The target is a DUF6566 domain-containing protein from Oxalobacteraceae.

Target sequence: MSHTDLEQHHGYSVHGTGEKHDTGKWGGSFHIAQHGKPTISVSVVGTEFDSAEAAASHALQQGKRYIDHELAEARR

Starting nanobody, numbered sequentially along the chain: EVQLVESGGGLVQPGGSLRLSCAASGFLFEFNHLHWVRQAPGKGLEWIGRIKSDGSTNYAPSLKSLVTISRDNSKNTLYLQMNSLRAEDTATYYCVRESYSLSGEPRYHWGQGTTVTVSS

Predicted structure:
């Protein structure tokens, strides 16, 4: 399993992982953590990549997008 | 604002089929779980099933062979296919968003529902 380094995004730790599919291609998941809380893990479906690294990097960007949207929703 | 708008309800004969739609907006549809729930006149809420963000499904055992839940993330739309409809399927059908806040707390948002009447 391949993963990105952890990044801090608006006070949350986020990283991506790459997982191999039965097709031989790779998909990604993002993982969001904060102190004292269980990690939120989400599979990024609908996109496949030729490498674990590409899948993990794409998933990291989706995790940041997820955080941005969740923060916007909470502010409403 | 989170919105869920069901459509496709109406009058259908017993034995017929119907596909309901739920148009979603105001959230990242692809990262949320979605449910169908129905309420027959004068009855309580009945859970039909759930489709997770990863596309996996779970159904009420009594309905498993009669319904199919699907999603189209490119259209932000949830679907319920119902087959072999019977009078007891007469109900208001609701689309329900299941999400989790960044603190891990569950949130549920409901549509206004669409009414299906199964009658000859």
């Amino acid at each position: 399993m391949s993963h990105t380094d952890l990044e801090q995004h608006h006070g949350y730790s986020v990283h991506g992982t790459g997982e191999k599919h039965d097709t031989g291609k790779w998909g990604g998941s993002f993982h969001i953590a904060q102190h004292g809380k269980p990690t939120i893990s989400v599979s990024v479906v609908g996109t496949e990549f030729d490498s674990a690294e590409a899948a993990a990097s794409h998933a990291l960007q989706q995790g940041k997008r997820y955080i941005d949207h969740e923060l916007a929703e909470a502010r409403r | 604002e989170v919105q869920l708008v069901e459509s496709g309800g109406g009058l259908v004969q017993p034995g017929g089929s119907l596909r309901l739609s739920c148009a979603a907006s105001g959230f990242l549809f692809e990262f949320n779980h979605l449910h169908w729930v129905r309420q027959a006149p004068g009855k309580g809420l009945e859970w039909i099933g759930r489709i997770k963000s990863d596309g996996s499904t779970n159904y009420a055992p009594s309905l498993k062979s009669l319904v199919t839940i699907s999603r189209d993330n490119s259209k932000n739309t949830l679907y319920l296919q119902m087959n072999s409809l019977r009078a007891e399927d007469t109900a208001t059908y609701y689309c329900v968003r299941e999400s989790y806040s960044l603190s891990g707390e569950p949130r549920y948002h409901w549509g206004q529902g669409t009414t299906v009447t199964v009658s000859s």

All structures and binding outcomes here are computed predictions, not measurements.

## Step 1: Ser99 and Tyr100

Asparagine in place of Ser99 and phenylalanine in place of Tyr100, both in the binder's CDR3, improve predicted binding over the starting design. Ser99 has no stable partner, whereas Asn99 hydrogen-bonds to target Glu70. Tyr100 only grazes the target, while Phe100 rests against its Ile40, Val42 and Tyr66 and forms a backbone hydrogen bond with Tyr66. Either change could account for the gain, and both are carried forward.

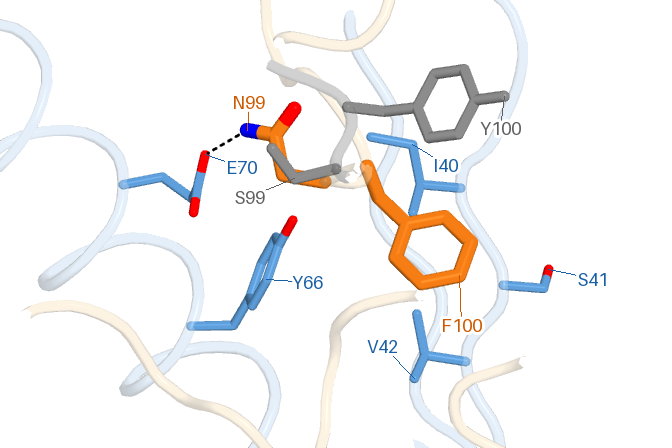
Asn99 and Phe100 (orange) replace Ser99 and Tyr100 (gray), with target residues including Ile40, Val42, Tyr66 and Glu70 in blue. Only one of the repeated predictions is pictured each time, with dashes for its possible hydrogen bonds; a bond that most other predictions lack is treated as absent in the text.

## Step 2: Phe31 and Asn99

For leucine in place of Phe31 in CDR1 and threonine in place of Asn99, the predicted outcome is a large loss of affinity. In the running best, Phe31 lies against target Phe30, Val42, Val44, Gln62 and Tyr66. Leucine may underfill this mostly hydrophobic patch, and threonine may miss target Glu70, but the variant cannot be placed reliably enough to tell.

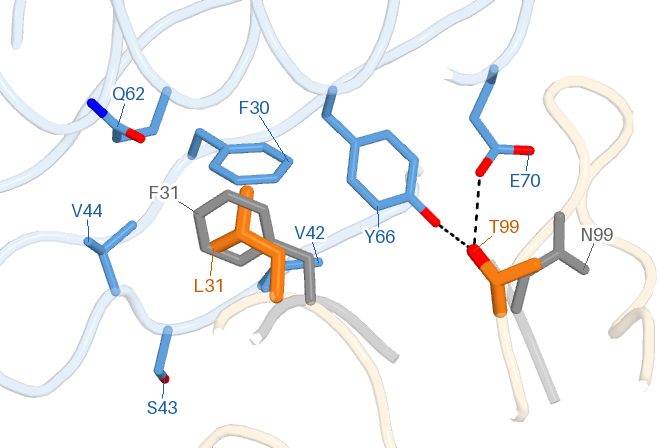
Leucine at binder position 31 and threonine at 99, with target Phe30, Val42, Tyr66 and Glu70.

## Step 3: Asn99 and Phe100

The complex bearing valine in place of Asn99 and alanine in place of Phe100 in CDR3 is predicted to be far looser than the running best. No dependable binding geometry emerges. Valine's side chain cannot hydrogen-bond to target Glu70, and alanine removes the ring that covers target Ile40, Val42 and Tyr66, so both may contribute.

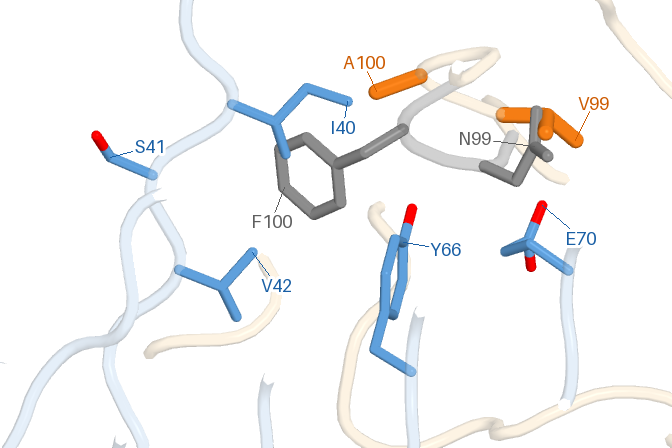
Valine at binder position 99 and alanine at 100, with target Ile40, Val42, Tyr66 and Glu70.

## Step 4: Asp54 and Arg97

Once leucine in place of Asp54 (CDR2) and lysine in place of Arg97 (CDR3) are introduced, the modelled interaction weakens sharply. Asp54 only skims target Ser43 and Val45, but Arg97 forms salt bridges with target Glu70 and Glu73. Lysine keeps the charge yet may not span both carboxylates. The variant's placement is uncertain, and neither change is isolated.

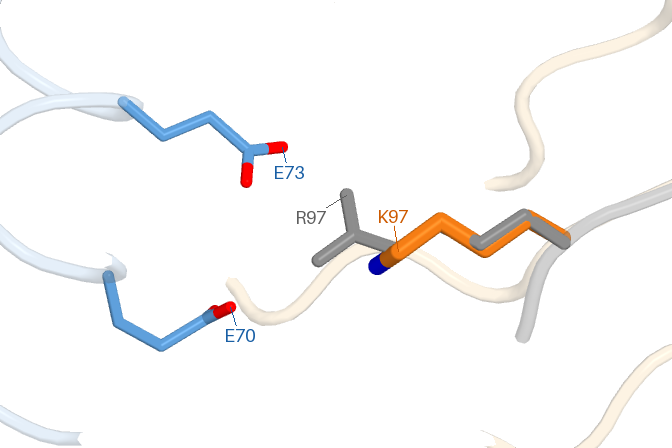
Lysine in place of Arg97, laid onto the earlier design's pose, with target Glu70 and Glu73.

## Step 5: Phe27 and Ser53

With tryptophan in place of Phe27 (CDR1) and methionine in place of Ser53 (CDR2), the complex shows greatly impaired predicted binding. Both original residues make marginal contacts, Phe27 with target Glu73 and Ser53 with target Val42 and Val45. The added bulk may fit poorly, though there is no trustworthy pose to confirm this.

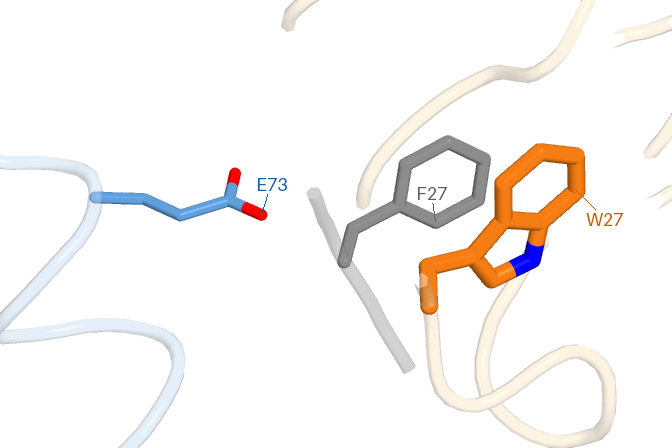
Tryptophan in place of Phe27, with target Glu73.

## Step 6: Phe27

Methionine in place of binder Phe27, on its own, reduces predicted binding relative to the running best. The faint contact with target Glu73 disappears, while binder Leu102 picks up target Leu71. These small shifts do not explain the loss.

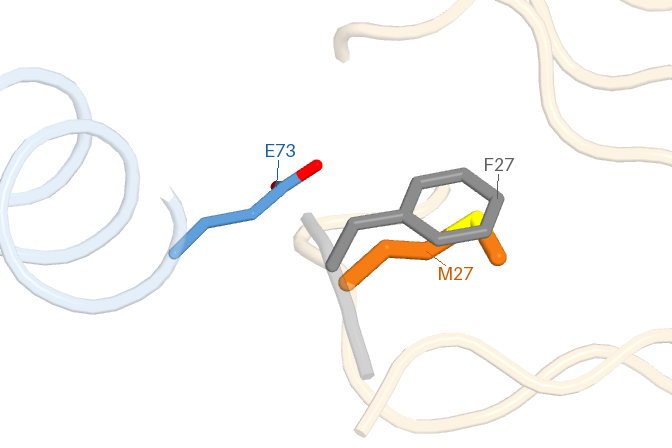
Methionine in place of Phe27, with target Glu73.

## Step 7: Arg97 and Ser103

For methionine in place of Arg97 and glutamate in place of Ser103, both in CDR3, the prediction is a steep fall in affinity. Ser103 has a backbone hydrogen bond with target Lys37, whose fate is unclear because the variant finds no convincing position. Methionine cannot form the salt bridges to target Glu70 and Glu73, and extra negative charge may suit that acidic helix poorly.

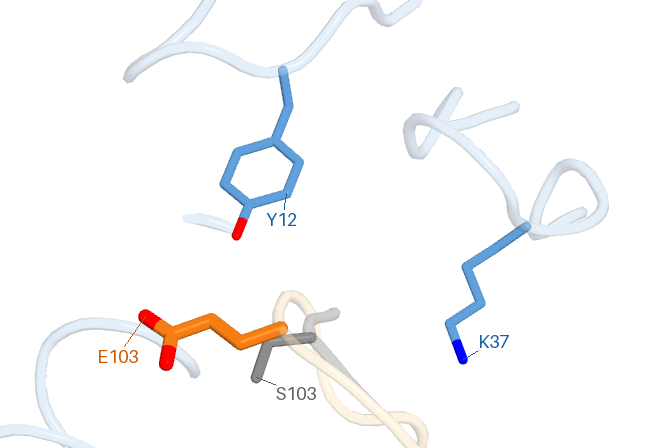
Glutamate in place of Ser103, with target Tyr12 and Lys37.

## Step 8: Ser53

The complex bearing asparagine in place of Ser53 in CDR2 is expected to be much tighter than the running best. Serine merely brushes target Val42 and Val45, whereas asparagine hydrogen-bonds to the backbone of target Ser43. Its longer amide side chain appears to reach a strand that serine cannot engage. The change is carried forward.

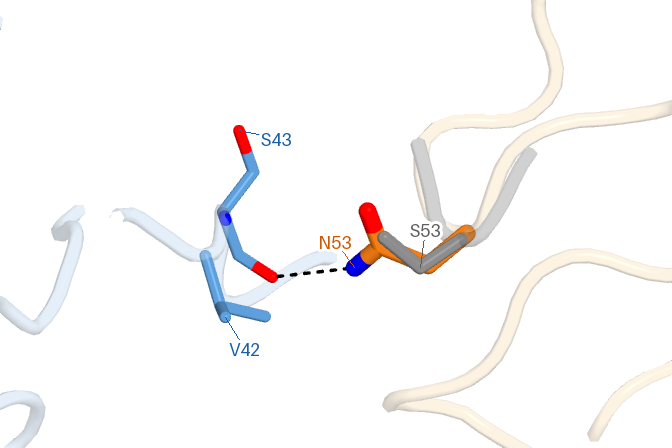
Asparagine in place of Ser53, with target Val42 and Ser43.

## Step 9: Gly26 and Asn53

Once the binder has arginine in place of Gly26 (CDR1) and phenylalanine in place of Asn53, the predicted interaction weakens greatly. Gly26 has only a glancing contact with target Glu73. Phenylalanine cannot reproduce the hydrogen bond to target Ser43, and replacing glycine may strain CDR1, but the modelled complex is too uncertain to show either effect.

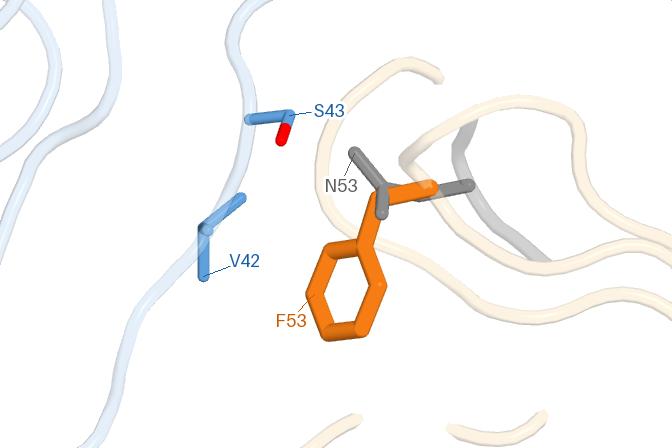
Phenylalanine in place of Asn53, with target Val42 and Ser43.

## Step 10: Leu28

With histidine in place of Leu28 in CDR1, the complex shows severely impaired predicted binding. Leucine lies along Arg65, Tyr66 and His69 of the target helix. Histidine keeps His69 and hydrogen-bonds to Arg65, but loses Tyr66, and the salt bridge from binder Glu30 to Arg65 disappears. Binder Val2 and Phe31 also lose target Glu73 and Val44, respectively. The new hydrogen bond seems a poor exchange for these contacts.

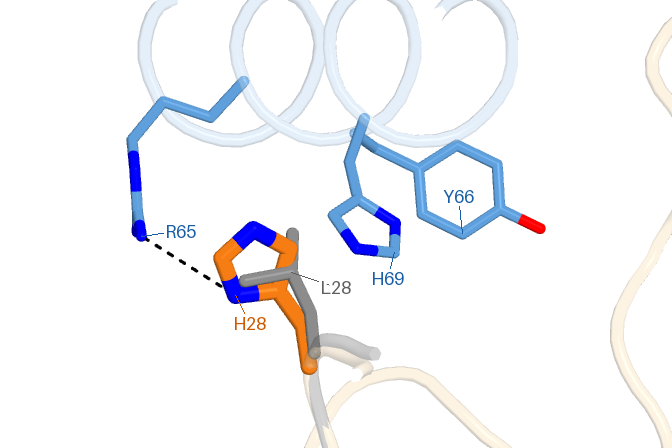
Histidine in place of Leu28, with target Arg65, Tyr66 and His69.

## Step 11: Leu102

Tyrosine in place of Leu102 in CDR3 strongly reduces predicted binding. Leucine nestles among target Tyr12, Ile32, Tyr66, Ile67, Glu70 and Leu71, of which tyrosine retains only Tyr12 and Glu70. Binder Phe100 also stops packing against target Tyr66, and binder Phe31 against Val44. A backbone hydrogen bond with target Lys37 and a bond from binder Asn99 to Tyr66 do not compensate, suggesting that the ring is too large or polar for this pocket.

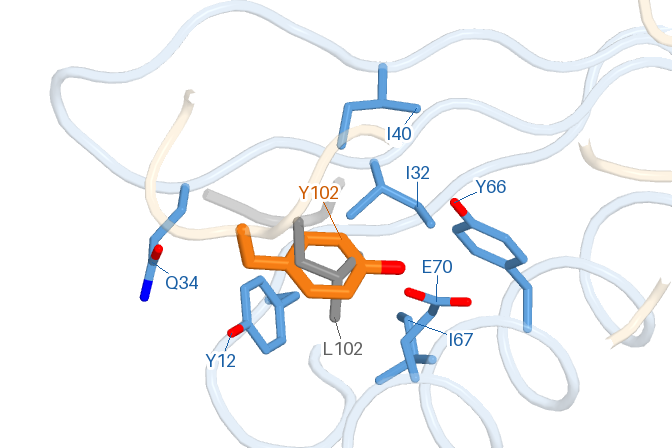
Tyrosine in place of Leu102, with target Tyr12, Ile32, Tyr66, Ile67 and Glu70.

## Step 12: Leu28 and Phe31

For valine in place of Leu28 and methionine in place of Phe31 in CDR1, the computed outcome is a large loss of affinity. Valine keeps target Arg65 and His69 but misses Tyr66. Methionine keeps target Phe30, Gln62 and Tyr66 but loses Val42 and Val44. Both replacements are hydrophobic, so size and shape probably matter at one or both sites.

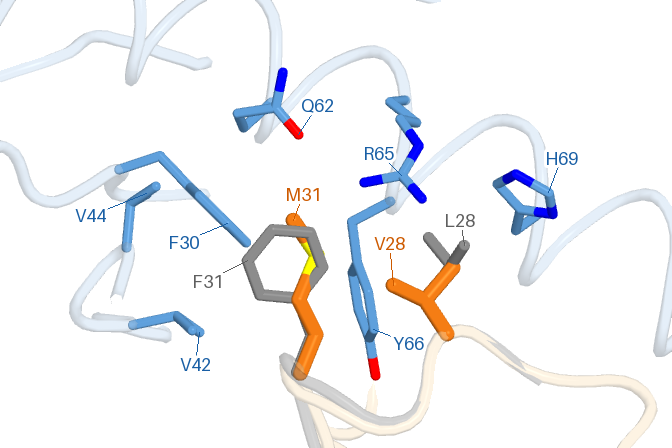
Valine at binder position 28 and methionine at 31, with target Phe30, Val42, Val44, Arg65, Tyr66 and His69.

## Step 13: Asn53

The complex bearing threonine in place of binder Asn53 is predicted to be far looser than the running best. Threonine leans on target Val42 instead of bonding to the Ser43 backbone, and binder Leu102 loses target Tyr66. Together with step 8, this suggests that a short hydroxyl side chain cannot stand in for the amide.

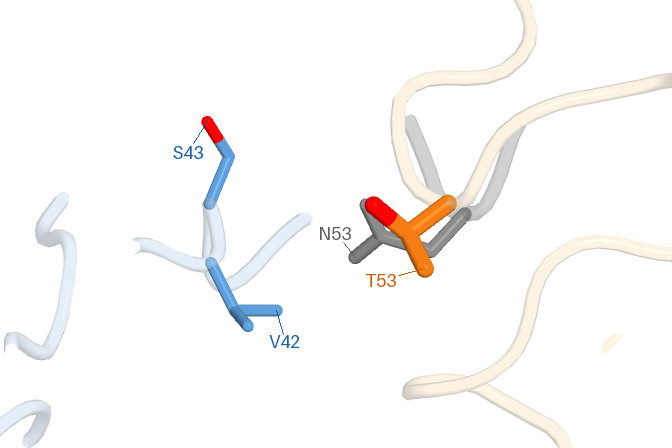
Threonine in place of Asn53, with target Val42 and Ser43.

## Step 14: Asn53 and Asn99

Once the binder carries leucine in place of both Asn53 and Asn99, the modelled interaction weakens drastically, with no credible bound arrangement. Leucine is close to asparagine in size but cannot make its hydrogen bonds to target Ser43 and Glu70, which plausibly explains the loss.

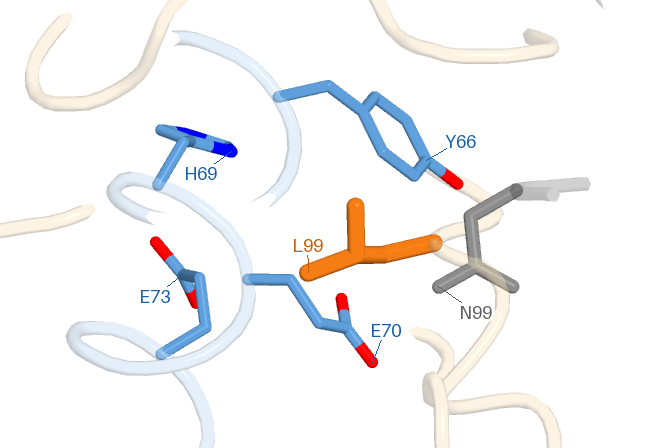
Leucine in place of Asn99, with target Tyr66, His69, Glu70 and Glu73.

## Step 15: Ser56 and Ser103

With threonine in place of both Ser56 (CDR2) and Ser103 (CDR3), the complex shows improved predicted binding. Position 56 has no lasting target contact before or after, and position 103 stays at the fringe of target Lys37, so the contacts leave the gain unexplained. Both changes are carried forward.

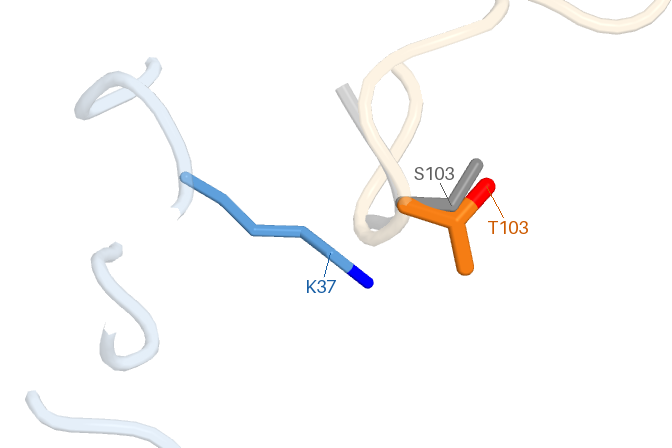
Threonine in place of Ser103, with target Lys37.

## Step 16: Asn99 and Phe100

Histidine in place of Asn99 and arginine in place of Phe100 in CDR3 reduce predicted binding. Histidine preserves the hydrogen bond to target Glu70. Arginine keeps the backbone bond with target Tyr66 but rests against Ile40 instead of Val42 and Tyr66. Binder Leu28 and Phe31 lose target Tyr66 and Val44, respectively, and binder Leu102 trades Ile32 for Leu71. Poorer hydrophobic packing is a likely cause, although the changes are not separated.

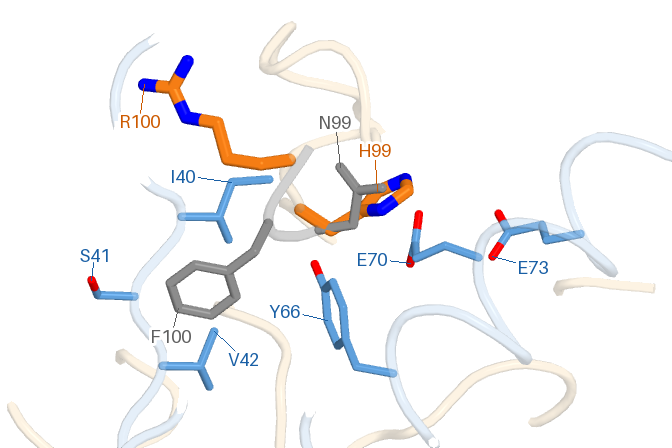
Histidine at binder position 99 and arginine at 100, with target Ile40, Val42, Tyr66 and Glu70.

## What the target wants from a binder

The best design overall comes from step 15. It carries Asn53, Thr56, Asn99, Phe100 and Thr103, has a confidently modelled interface, and is predicted to bind far better than the starting nanobody.

Final sequence: EVQLVESGGGLVQPGGSLRLSCAASGFLFEFNHLHWVRQAPGKGLEWIGRIKNDGTTNYAPSLKSLVTISRDNSKNTLYLQMNSLRAEDTATYYCVRENFSLTGEPRYHWGQGTTVTVSS

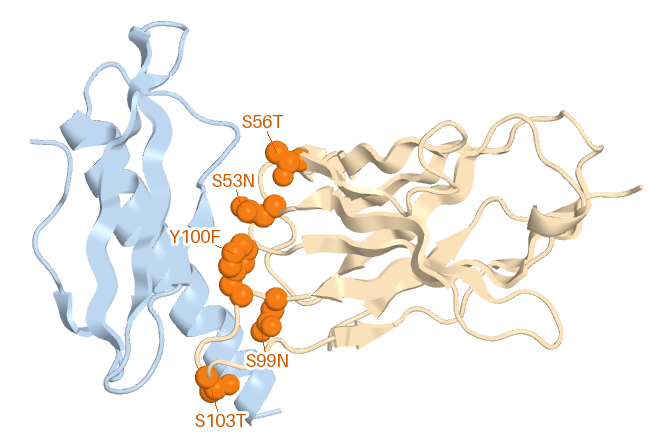
The whole final complex, with the target pale blue, the binder pale orange and side chains that differ from the start as orange spheres.

The predictions favor closely fitted hydrophobic side chains around target Tyr66 and the neighbouring strands: leucine at binder positions 28 and 102, and phenylalanine at 31 and 100. They also favor complementary charges along the target helix, with binder Glu30 facing Arg65, and binder Arg97 and Arg107 facing Glu70 and Glu73. Asparagine at 53, bonding to the target's Ser43 backbone, gives the clearest gain from a single change, and asparagine at 99 adds a hydrogen bond to Glu70.

They disfavor histidine at 28, tyrosine at 102, a short hydroxyl side chain at 53 and methionine at 27. Paired changes also argue, less directly, against replacing Arg97, removing the rings at 31 and 100, or making position 99 nonpolar. A new hydrogen bond is not favored when it comes at the cost of the hydrophobic fit.